Target, a SYY-like C-terminal domain of a tyrosine-tRNA ligase from Bacteroidota: MNIEERDLLDIFEGVPQFDIAKSDLEPGIQIIDLLAQKSKVFQSNGEARRMLQSNAVSINKLKVTADKVLKLDDLIKGKYILVQKGKKNYFLLKVV

Starting binder, a 122-residue nanobody numbered sequentially along its chain: QVQLVESGGGLVQAGGSLRLSCAASGLTFSTYATGWFRQAPGKEREFVAAIIWDDLINYADSVKGRFTISRDNSKNTQYLQMNSLKPEDTAVYYCAAFSFSGFGFRSGGAYWGQGTQVTVSS

Structure prediction before any mutation:
């Protein structure tokens, strides 16, 4: 039995969300651009780089580094990216 | 082989309490988003409660303050303590585990138990 989109949205109700344009992901996007420019998970590129260098950022529960390039095949259910910033800060990115 | 086994359902009078258990084998609950869903006859499945890995706990508004989800990682078991039960809580309750981890994640593994009946009489 597969997870449905509504199950995902119910589980993560109340978690901050950002919309990401599909066109931004299609050629691949640098993780710093995704997290500091196309969303405001981080307020600046510098903040994002420091957190990535300290191994404090996960995408879909995998720790990532500043050289990560996200693509469409990184999406949950073809639509979502789960970001964890530090220990307890979760963000759901929705590709539109 | 992954197996989720629910227990603790039954018949209870309104205002009563039940505690559901879900024991897992073949996976480690702490690495999953886990929770409880329910389905009443003629209705769509609805979310009840979830523990997102070990960090975040969410409840449906209809159960908030009455139900408590918890997990014992040493027993690989999650629980739903249901207090102040109402006839509207009558449903089959399902334990679920969702994987959102993994490089190149395309279709998350979702595991569901068989369900346990909870019936609340007025």
């Amino acid at each position: 039995m597969n997870i449905e989109e509504r199950d995902l949205l119910d589980i993560f109700e109340g978690v901050p969300q950002f919309d990401i344009a599909k066109s931004d992901l299609e050629p691949g996007i640098q993780i710093i651009d995704l997290l500091a420019q196309k969303s405001k998970v981080f307020q600046s590129n510098g903040e994002a780089r420091r957190m990535l260098q300290s191994n404090a950022v996960s995408i879909n529960k995998l720790k990532v580094t500043a050289d990560k390039v996200l693509k469409l095949d990184d999406l949950i259910k073809g639509k979502y990216i789960l970001v964890q910033k530090g220990k307890k800060n979760y963000f759901l990115l929705k590709v539109v | 082989q992954v197996q989720l086994v629910e227990s603790g359902g039954g018949l209870v009078q309104a205002g009563g309490s039940l505690r559901l258990s879900c024991a897992a084998s073949g996976l480690t609950f702490s690495t999953y988003a886990t929770g409880w869903f329910r389905q009443a006859p003629g209705k769509e499945r609805e979310f009840v409660a979830a523990i997102i890995w070990d960090d975040l706990i969410n409840y449906a508004d209809s159960v908030k303050g009455r139900f408590t989800i918890s997990r014992d990682n040493s027993k690989n078991t999650q629980y739903l303590q249901m207090n102040s039960l109402k006839p509207e809580d009558t449903a089959v309750y399902y334990c679920a585990a969702f994987s959102f981890s993994g490089f190149g994640f395309r279709s998350g593994g979702a595991y569901w138990g068989q369900g346990t009946q909870v019936t609340v009489s007025s």

The site combined a helical stretch of the target, carrying Arg6, Asp7, Ile11 and Phe12, with nearby strands and loops. In the starting design, the binder's CDR2 reached the target's Ile11, Phe12, Lys61 and Tyr90, while CDR3 lay against Ile3, Leu8 and Ile76. From the binder's framework, Phe37 and Phe47 leaned on the helix, and Glu44 and Arg45 formed salt bridges with the target's Arg6 and Asp7, respectively.

Nothing here was measured: every structure and binding outcome is a computed prediction.

## Variant 1: F100N

Put simply, F100N was predicted to make the binder stick less tightly. In CDR3, Phe100 had nestled among the target's Ile3, Leu8, Phe12 and Ile76, and with asparagine there, no reliable pose emerged. A small polar amide is probably a poor match for such an oily patch, where it would give up water without finding new hydrogen-bond partners.

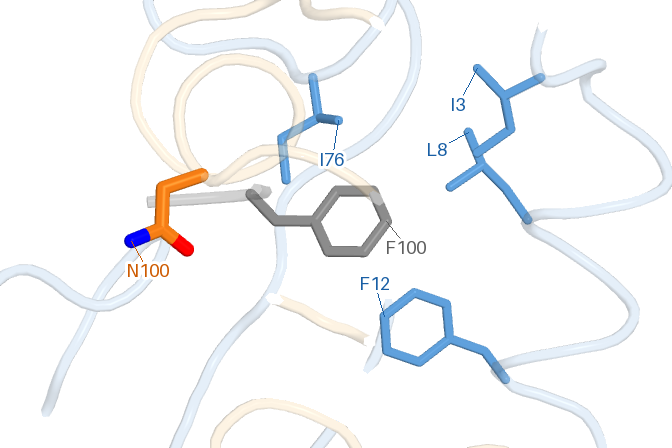
F100N beside the target's Ile3, Leu8, Phe12 and Ile76, with the old side chain gray, the new one orange and target residues blue. Dashes in these pictures mark polar contacts in a single prediction; the text goes by what most predictions agree on, which may be fewer bonds.

## Variant 2: I52F, D54E and N58F

With I52F, D54E and N58F together in CDR2, the binder's modelled hold on the target was weaker. Ile52 had touched the target's Ile11 and Phe12, Asp54 had no lasting partner, and Asn58 had hydrogen-bonded to the backbone of the target's Ile11 and Glu13. The variant could not be placed with confidence. Phenylalanine cannot make those hydrogen bonds, but this variant alone could not assign blame.

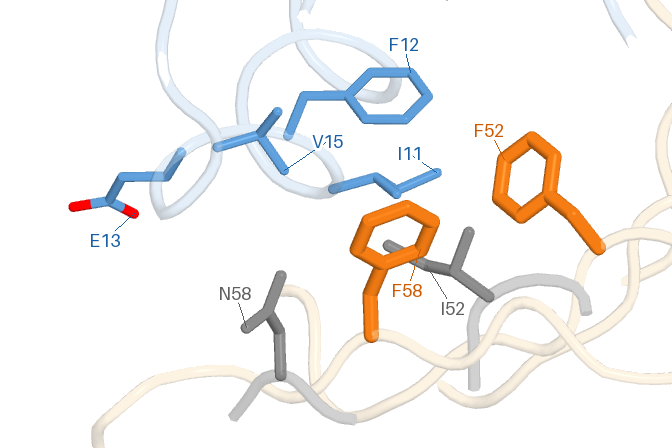
N58F and I52F near the target's Ile11, Phe12, Glu13 and Val15.

## Variant 3: F103Q

The F103Q change left the binder's predicted affinity about the same. Phe103, in CDR3, had only grazed the target's Leu62, Lys68 and Asp74, and glutamine made no steady contact, so there was apparently little to lose. Elsewhere, the binder's Arg45 paired with the target's Glu4 and its Phe105 met Asn60, without a net benefit. The starting design stayed in place.

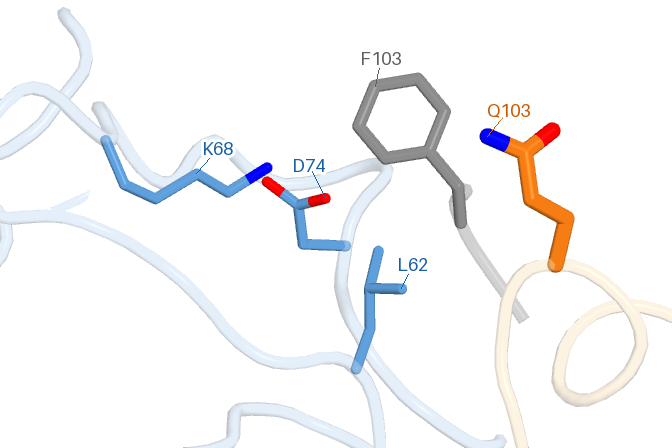
F103Q with the target's Leu62, Lys68 and Asp74.

## Variant 4: F98A

The computed binding call for F98A was a large loss. The ring of Phe98, in CDR3, had rested against the target's Ile3 and Ile11, and the alanine variant had no dependable pose. Cutting the side chain back to a methyl group likely left a gap between these hydrophobic residues.

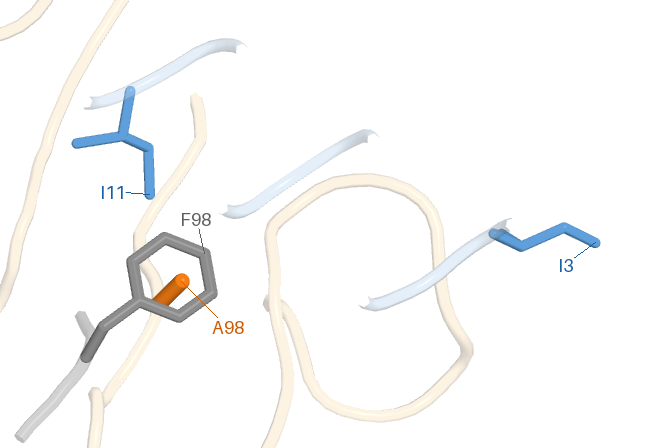
F98A with the target's Ile3 and Ile11.

## Variant 5: F100H

In the F100H variant, the bond with the target was expected to be weaker than in the best design so far. Phe100's contacts with the target's Ile3, Leu8, Phe12 and Ile76 gave way to an uncertain pose. Histidine keeps a flat ring, but its nitrogens make it much more polar, suggesting that ring shape alone was not enough.

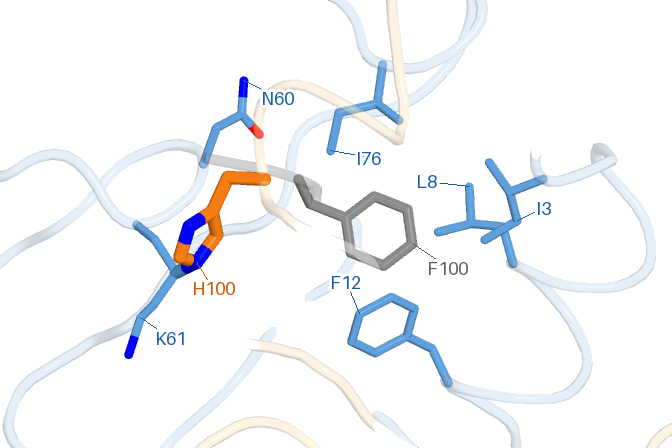
F100H among the target's Ile3, Leu8, Phe12, Asn60, Lys61 and Ile76.

## Variant 6: F100Q

The F100Q variant was predicted to be a worse binder than the best design so far, and again no trustworthy pose was found. Glutamine reaches farther than asparagine, yet it offers the same polar amide to the hydrophobic patch that Phe100 had covered. Extra length did not seem to repair the mismatch.

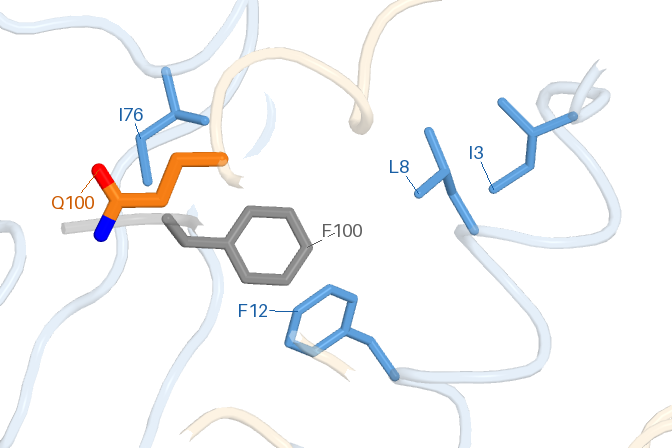
F100Q with the target's Ile3, Leu8, Phe12 and Ile76.

## Variant 7: I52F

On its own, I52F made the binder stick more tightly in the prediction. Phenylalanine kept isoleucine's contacts with the target's Ile11 and Phe12 and added Tyr90, plausibly because the broader ring could span them all. Nearby, the binder's Trp53 traded the target's Phe12 for Gln84, the backbone of Thr31 hydrogen-bonded to the target's Lys61, and Asp54 bonded to the backbone of the target's Lys88.

I52F was carried forward. Its result also pointed to D54E, N58F or the combination as the trouble in variant 2.

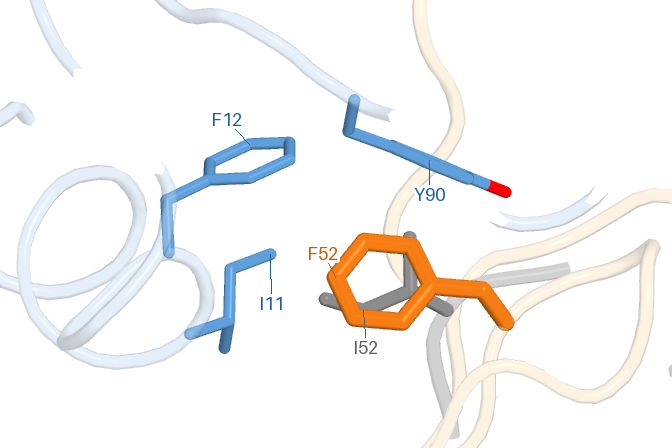
I52F with the target's Ile11, Phe12 and Tyr90.

## Variant 8: W53Q, F100L and F103L

In the variant combining W53Q, F100L and F103L, the computed hold on the target was weaker. Trp53, in CDR2, had covered the target's Lys61, Leu82, Gln84 and Tyr90, whereas glutamine offered just a hydrogen bond to Tyr90. Leu100 only skimmed the target, losing phenylalanine's close fit, and Leu103 let go of the target's Leu62. Shrinking three aromatic side chains at once probably removed too much contact surface, though their separate effects were unknown.

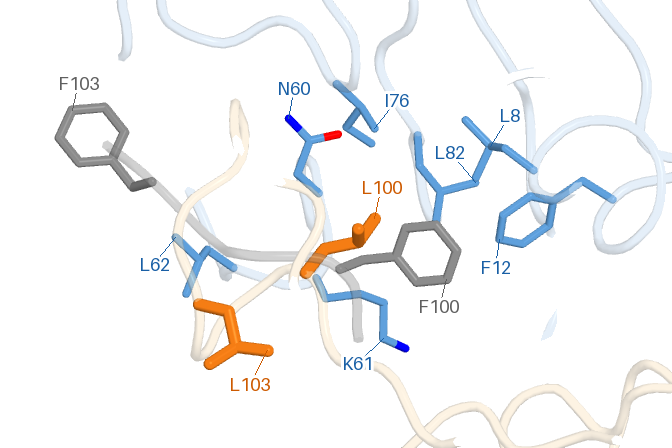
F100L and F103L with the target's Leu8, Phe12, Asn60, Lys61, Leu62, Ile76 and Leu82.

## Variant 9: A33D

The A33D change in CDR1 decreased the binder's predicted affinity. Ala33 had lightly brushed the target's Ile11, and aspartate formed a salt bridge with Lys61 instead. However, the binder's Thr31 lost its bond to that lysine, Ala50 left the target's Ile11, and Trp53 left Leu82. A charge beside the hydrophobic surface seems to have cost more than the salt bridge repaid.

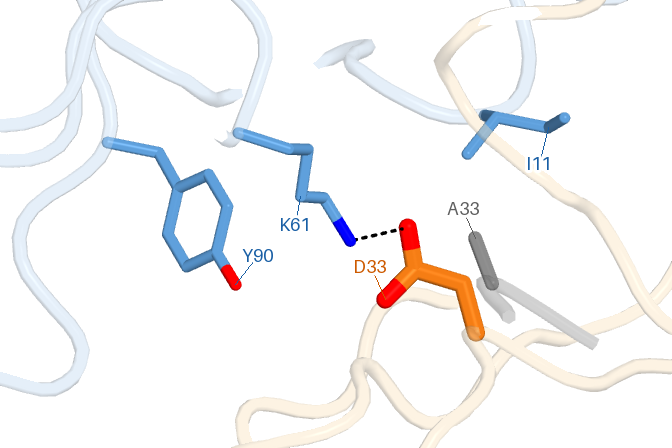
A33D with the target's Ile11, Lys61 and Tyr90.

## Variant 10: F100R

For F100R, the modelled binding call was a large loss. Phe100 had by now been surrounded by the target's Ile3, Leu8, Ile11, Phe12 and Leu82, and the arginine variant found no convincing pose. Burying a positive charge among such side chains is costly, which likely explains the drop.

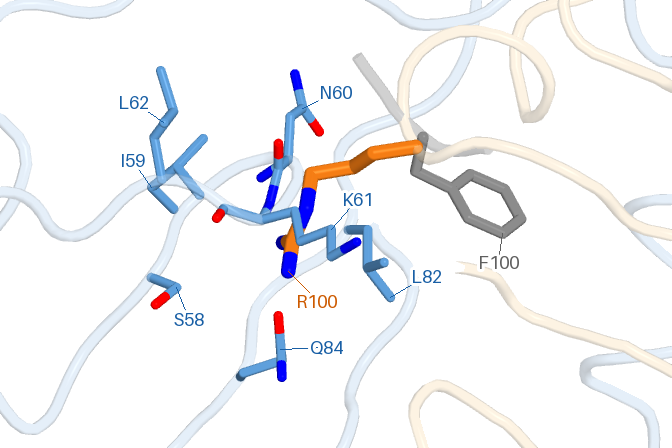
F100R laid onto the earlier design's pose, near the target's Asn60, Lys61, Leu62, Leu82 and Gln84.

## Variant 11: L56E

With L56E, the predicted bond was far weaker than in the best design so far. Leu56, in CDR2, had lain against the target's Lys88 and Tyr90, and glutamate left the pose unresolved. An acid beside a lysine can look attractive, but leucine was probably using the lysine's hydrocarbon stem and the tyrosine's ring as a nonpolar surface.

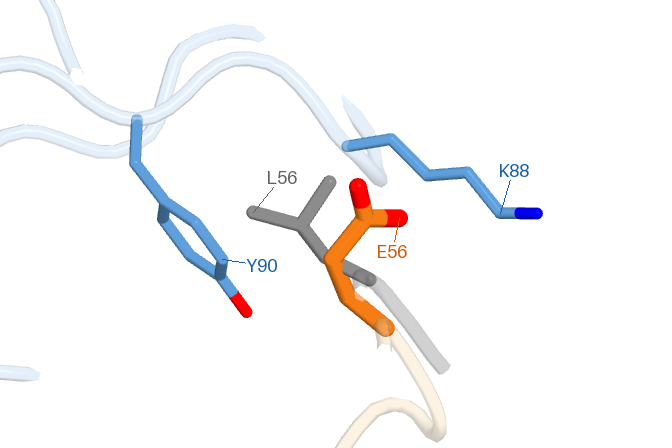
L56E with the target's Lys88 and Tyr90.

## Variant 12: N58W

The N58W variant was computed to be a much worse binder than the best design so far. Asn58 had hydrogen-bonded to the backbone of the target's Ile11 and Glu13, while tryptophan gave no credible pose. Together with variant 2, this suggested that a compact polar group suits this stretch of exposed backbone better than a bulky ring.

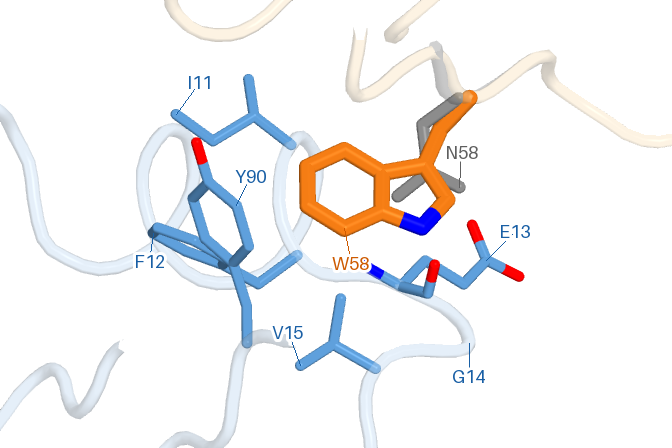
N58W laid onto the earlier design's pose, near the target's Ile11, Phe12, Glu13, Val15 and Tyr90.

## Variant 13: W53S, D54Y and G109L

Together, W53S, D54Y and G109L were expected to make the binder stick less tightly. Serine reduced Trp53's broad footprint to a faint touch on the target's Tyr90. Asp54 had hydrogen-bonded to Tyr90 and the Lys88 backbone, but tyrosine found no stable partner. In CDR3, Leu109 merely brushed the target's N-terminus, much as glycine had. The CDR2 losses were the likelier cause, though no change was isolated.

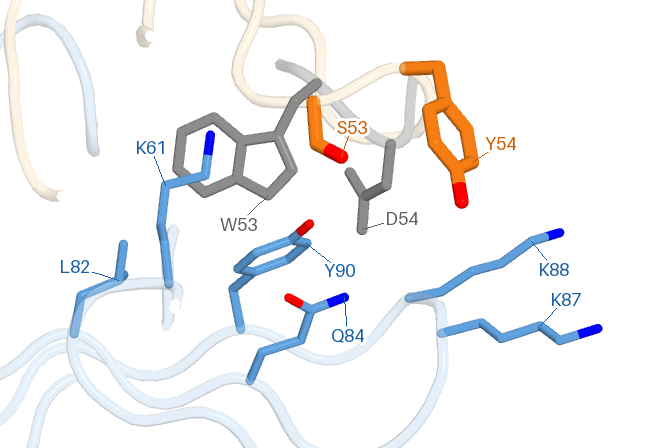
W53S and D54Y with the target's Lys61, Leu82, Gln84, Lys87, Lys88 and Tyr90.

## Variant 14: S101E, F105Y and G108W

With S101E, F105Y and G108W in CDR3, the binder's predicted hold was stronger. Gly108 had offered a backbone hydrogen bond to the target's Ile3, whereas tryptophan spread across Leu8, Asn60, Ile76, Tyr80, Ile81 and Leu82. Ser101 had scarcely reached the target's Asn60, and glutamate settled against Lys61 and Leu62. Tyr105 made no steady contact, giving up a slight one with the target's Asp73.

The binder's Gly102 also bonded to the target's Asn60, and Phe103 gained Ile59 and Leu70. Tryptophan covering a largely hydrophobic surface is an appealing explanation, but the credit belonged to the set, and all three changes were kept.

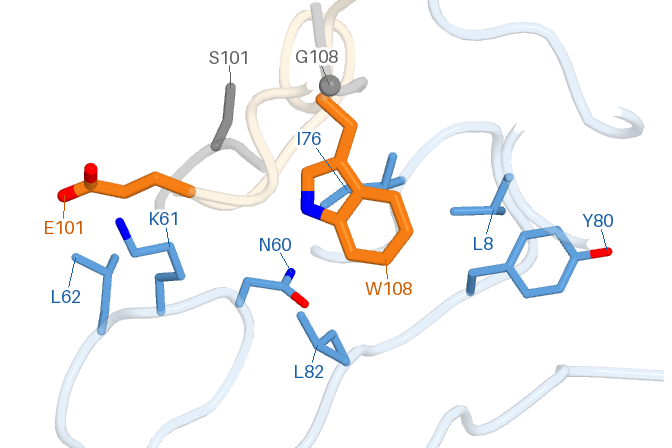
G108W and S101E with the target's Leu8, Asn60, Lys61, Leu62, Ile76, Tyr80 and Leu82.

## Variant 15: W53Y

The W53Y change sharply decreased the binder's modelled affinity. Tyrosine kept tryptophan's contacts with the target's Lys61 and Tyr90 but missed Leu82 and Gln84. The binder's Thr31 also lost its bond to Lys61, and Phe47 came away from the target's Ile11. This position appeared to need the full breadth of tryptophan's double ring, consistent with the earlier variants carrying glutamine or serine.

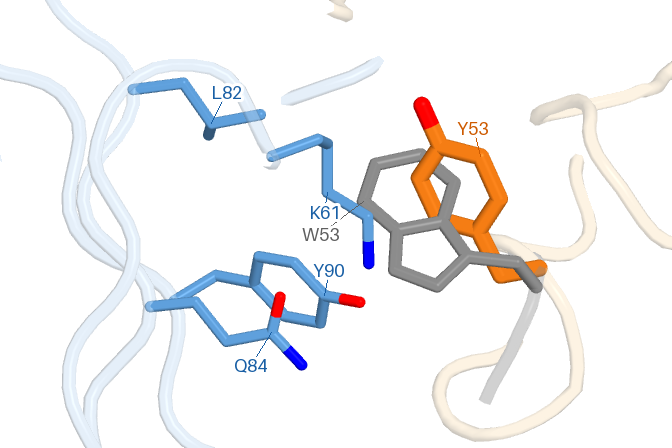
W53Y with the target's Lys61, Leu82, Gln84 and Tyr90.

## Variant 16: A50P

The predicted binding call for A50P was a large loss. Proline touched the target's Ile11 just as Ala50 had, so the local contact did not explain it. The binder's Thr31 and Phe47 did lose their respective links to the target's Lys61 and Ile11. Proline restricts the backbone and lacks an amide hydrogen, so it may have distorted the strand at the base of CDR2.

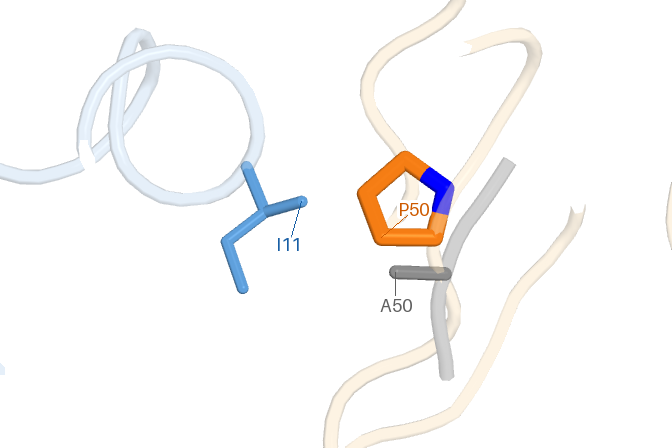
A50P with the target's Ile11.

## Variant 17: F100R

When F100R was tried on the design containing Trp108, the computed bond was weaker than in the best design so far. This time there was a pose, in which arginine had abandoned Phe100's hydrophobic patch and lay against the target's Leu62. The binder's Glu101 lost its contacts with Lys61 and Leu62, and new hydrogen bonds from Trp53 and Arg106 did not compensate. Once again, the patch seemed inhospitable to a charge.

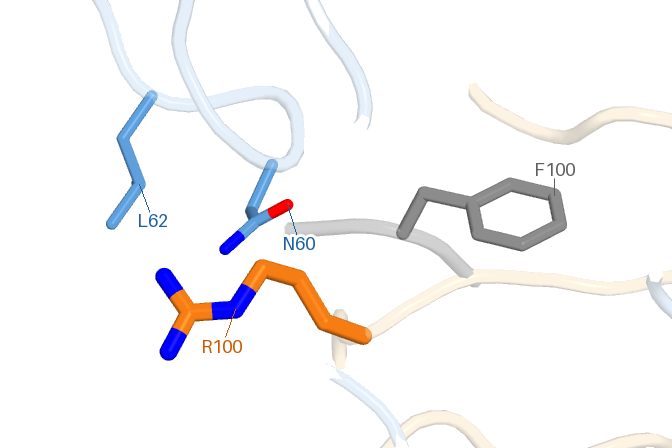
F100R with the earlier binder laid onto the new pose, beside the target's Asn60 and Leu62.

## Variant 18: F100L

The F100L variant was predicted to be a better binder than the best design so far, and the change was kept. Of phenylalanine's partners on the target, Ile3, Leu8, Ile11, Phe12 and Leu82, leucine retained only Phe12. The binder's Trp108 also lost the target's Tyr80. Yet Glu101 gained a salt bridge with the target's Lys61, and Tyr105 formed backbone-to-backbone hydrogen bonds with Leu75 and Lys77.

With Trp108 already covering Leu8 and Leu82, a smaller but still hydrophobic residue may have let CDR3 settle more closely. In variant 8, the same leucine had lacked that tryptophan and arrived with two other changes.

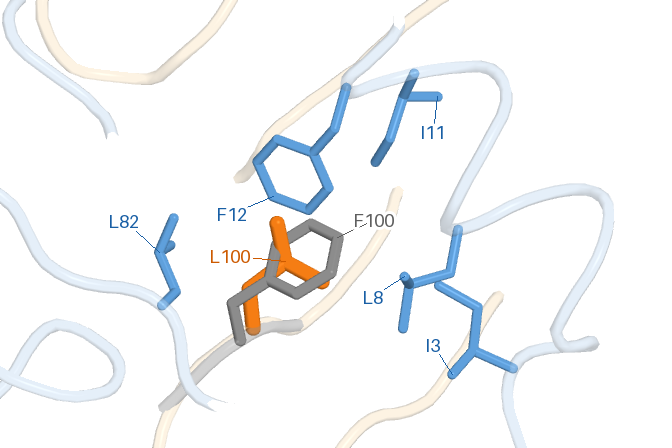
F100L with the target's Ile3, Leu8, Ile11, Phe12 and Leu82.

## What the predictions favor

The best design overall carried I52F, F100L, S101E, F105Y and G108W. It had a confidently modelled interface and was predicted to bind far better than the starting design.

Final sequence: QVQLVESGGGLVQAGGSLRLSCAASGLTFSTYATGWFRQAPGKEREFVAAIFWDDLINYADSVKGRFTISRDNSKNTQYLQMNSLKPEDTAVYYCAAFSLEGFGYRSWGAYWGQGTQVTVSS

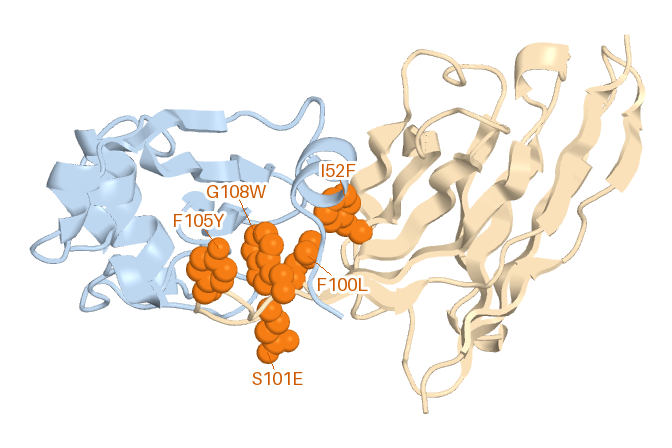
The final complex, with the target pale blue, the binder pale orange and side chains that differ from the start as orange spheres.

The predictions favor a binder that covers this target's hydrophobic surface generously. That means phenylalanine at binder position 98 against the target's Ile3 and Ile11, phenylalanine at 52 across Ile11, Phe12 and Tyr90, and tryptophan at 53 reaching Leu82 and Gln84. Position 56 suits a nonpolar residue beside the target's Lys88 and Tyr90. Position 100 needs a hydrophobic side chain, with leucine preferred in the design where Trp108 shares the patch.

Around that core, the favored design used the binder's Asp54 and Asn58 to hydrogen-bond to target backbone and Glu101 to pair with the target's Lys61, although Glu101, Tyr105 and Trp108 were only introduced as a group. The predictions argue against polar or charged residues at 100, acids at 33 or 56, smaller side chains at 53 or 98, bulky rings at 58 and proline at 50.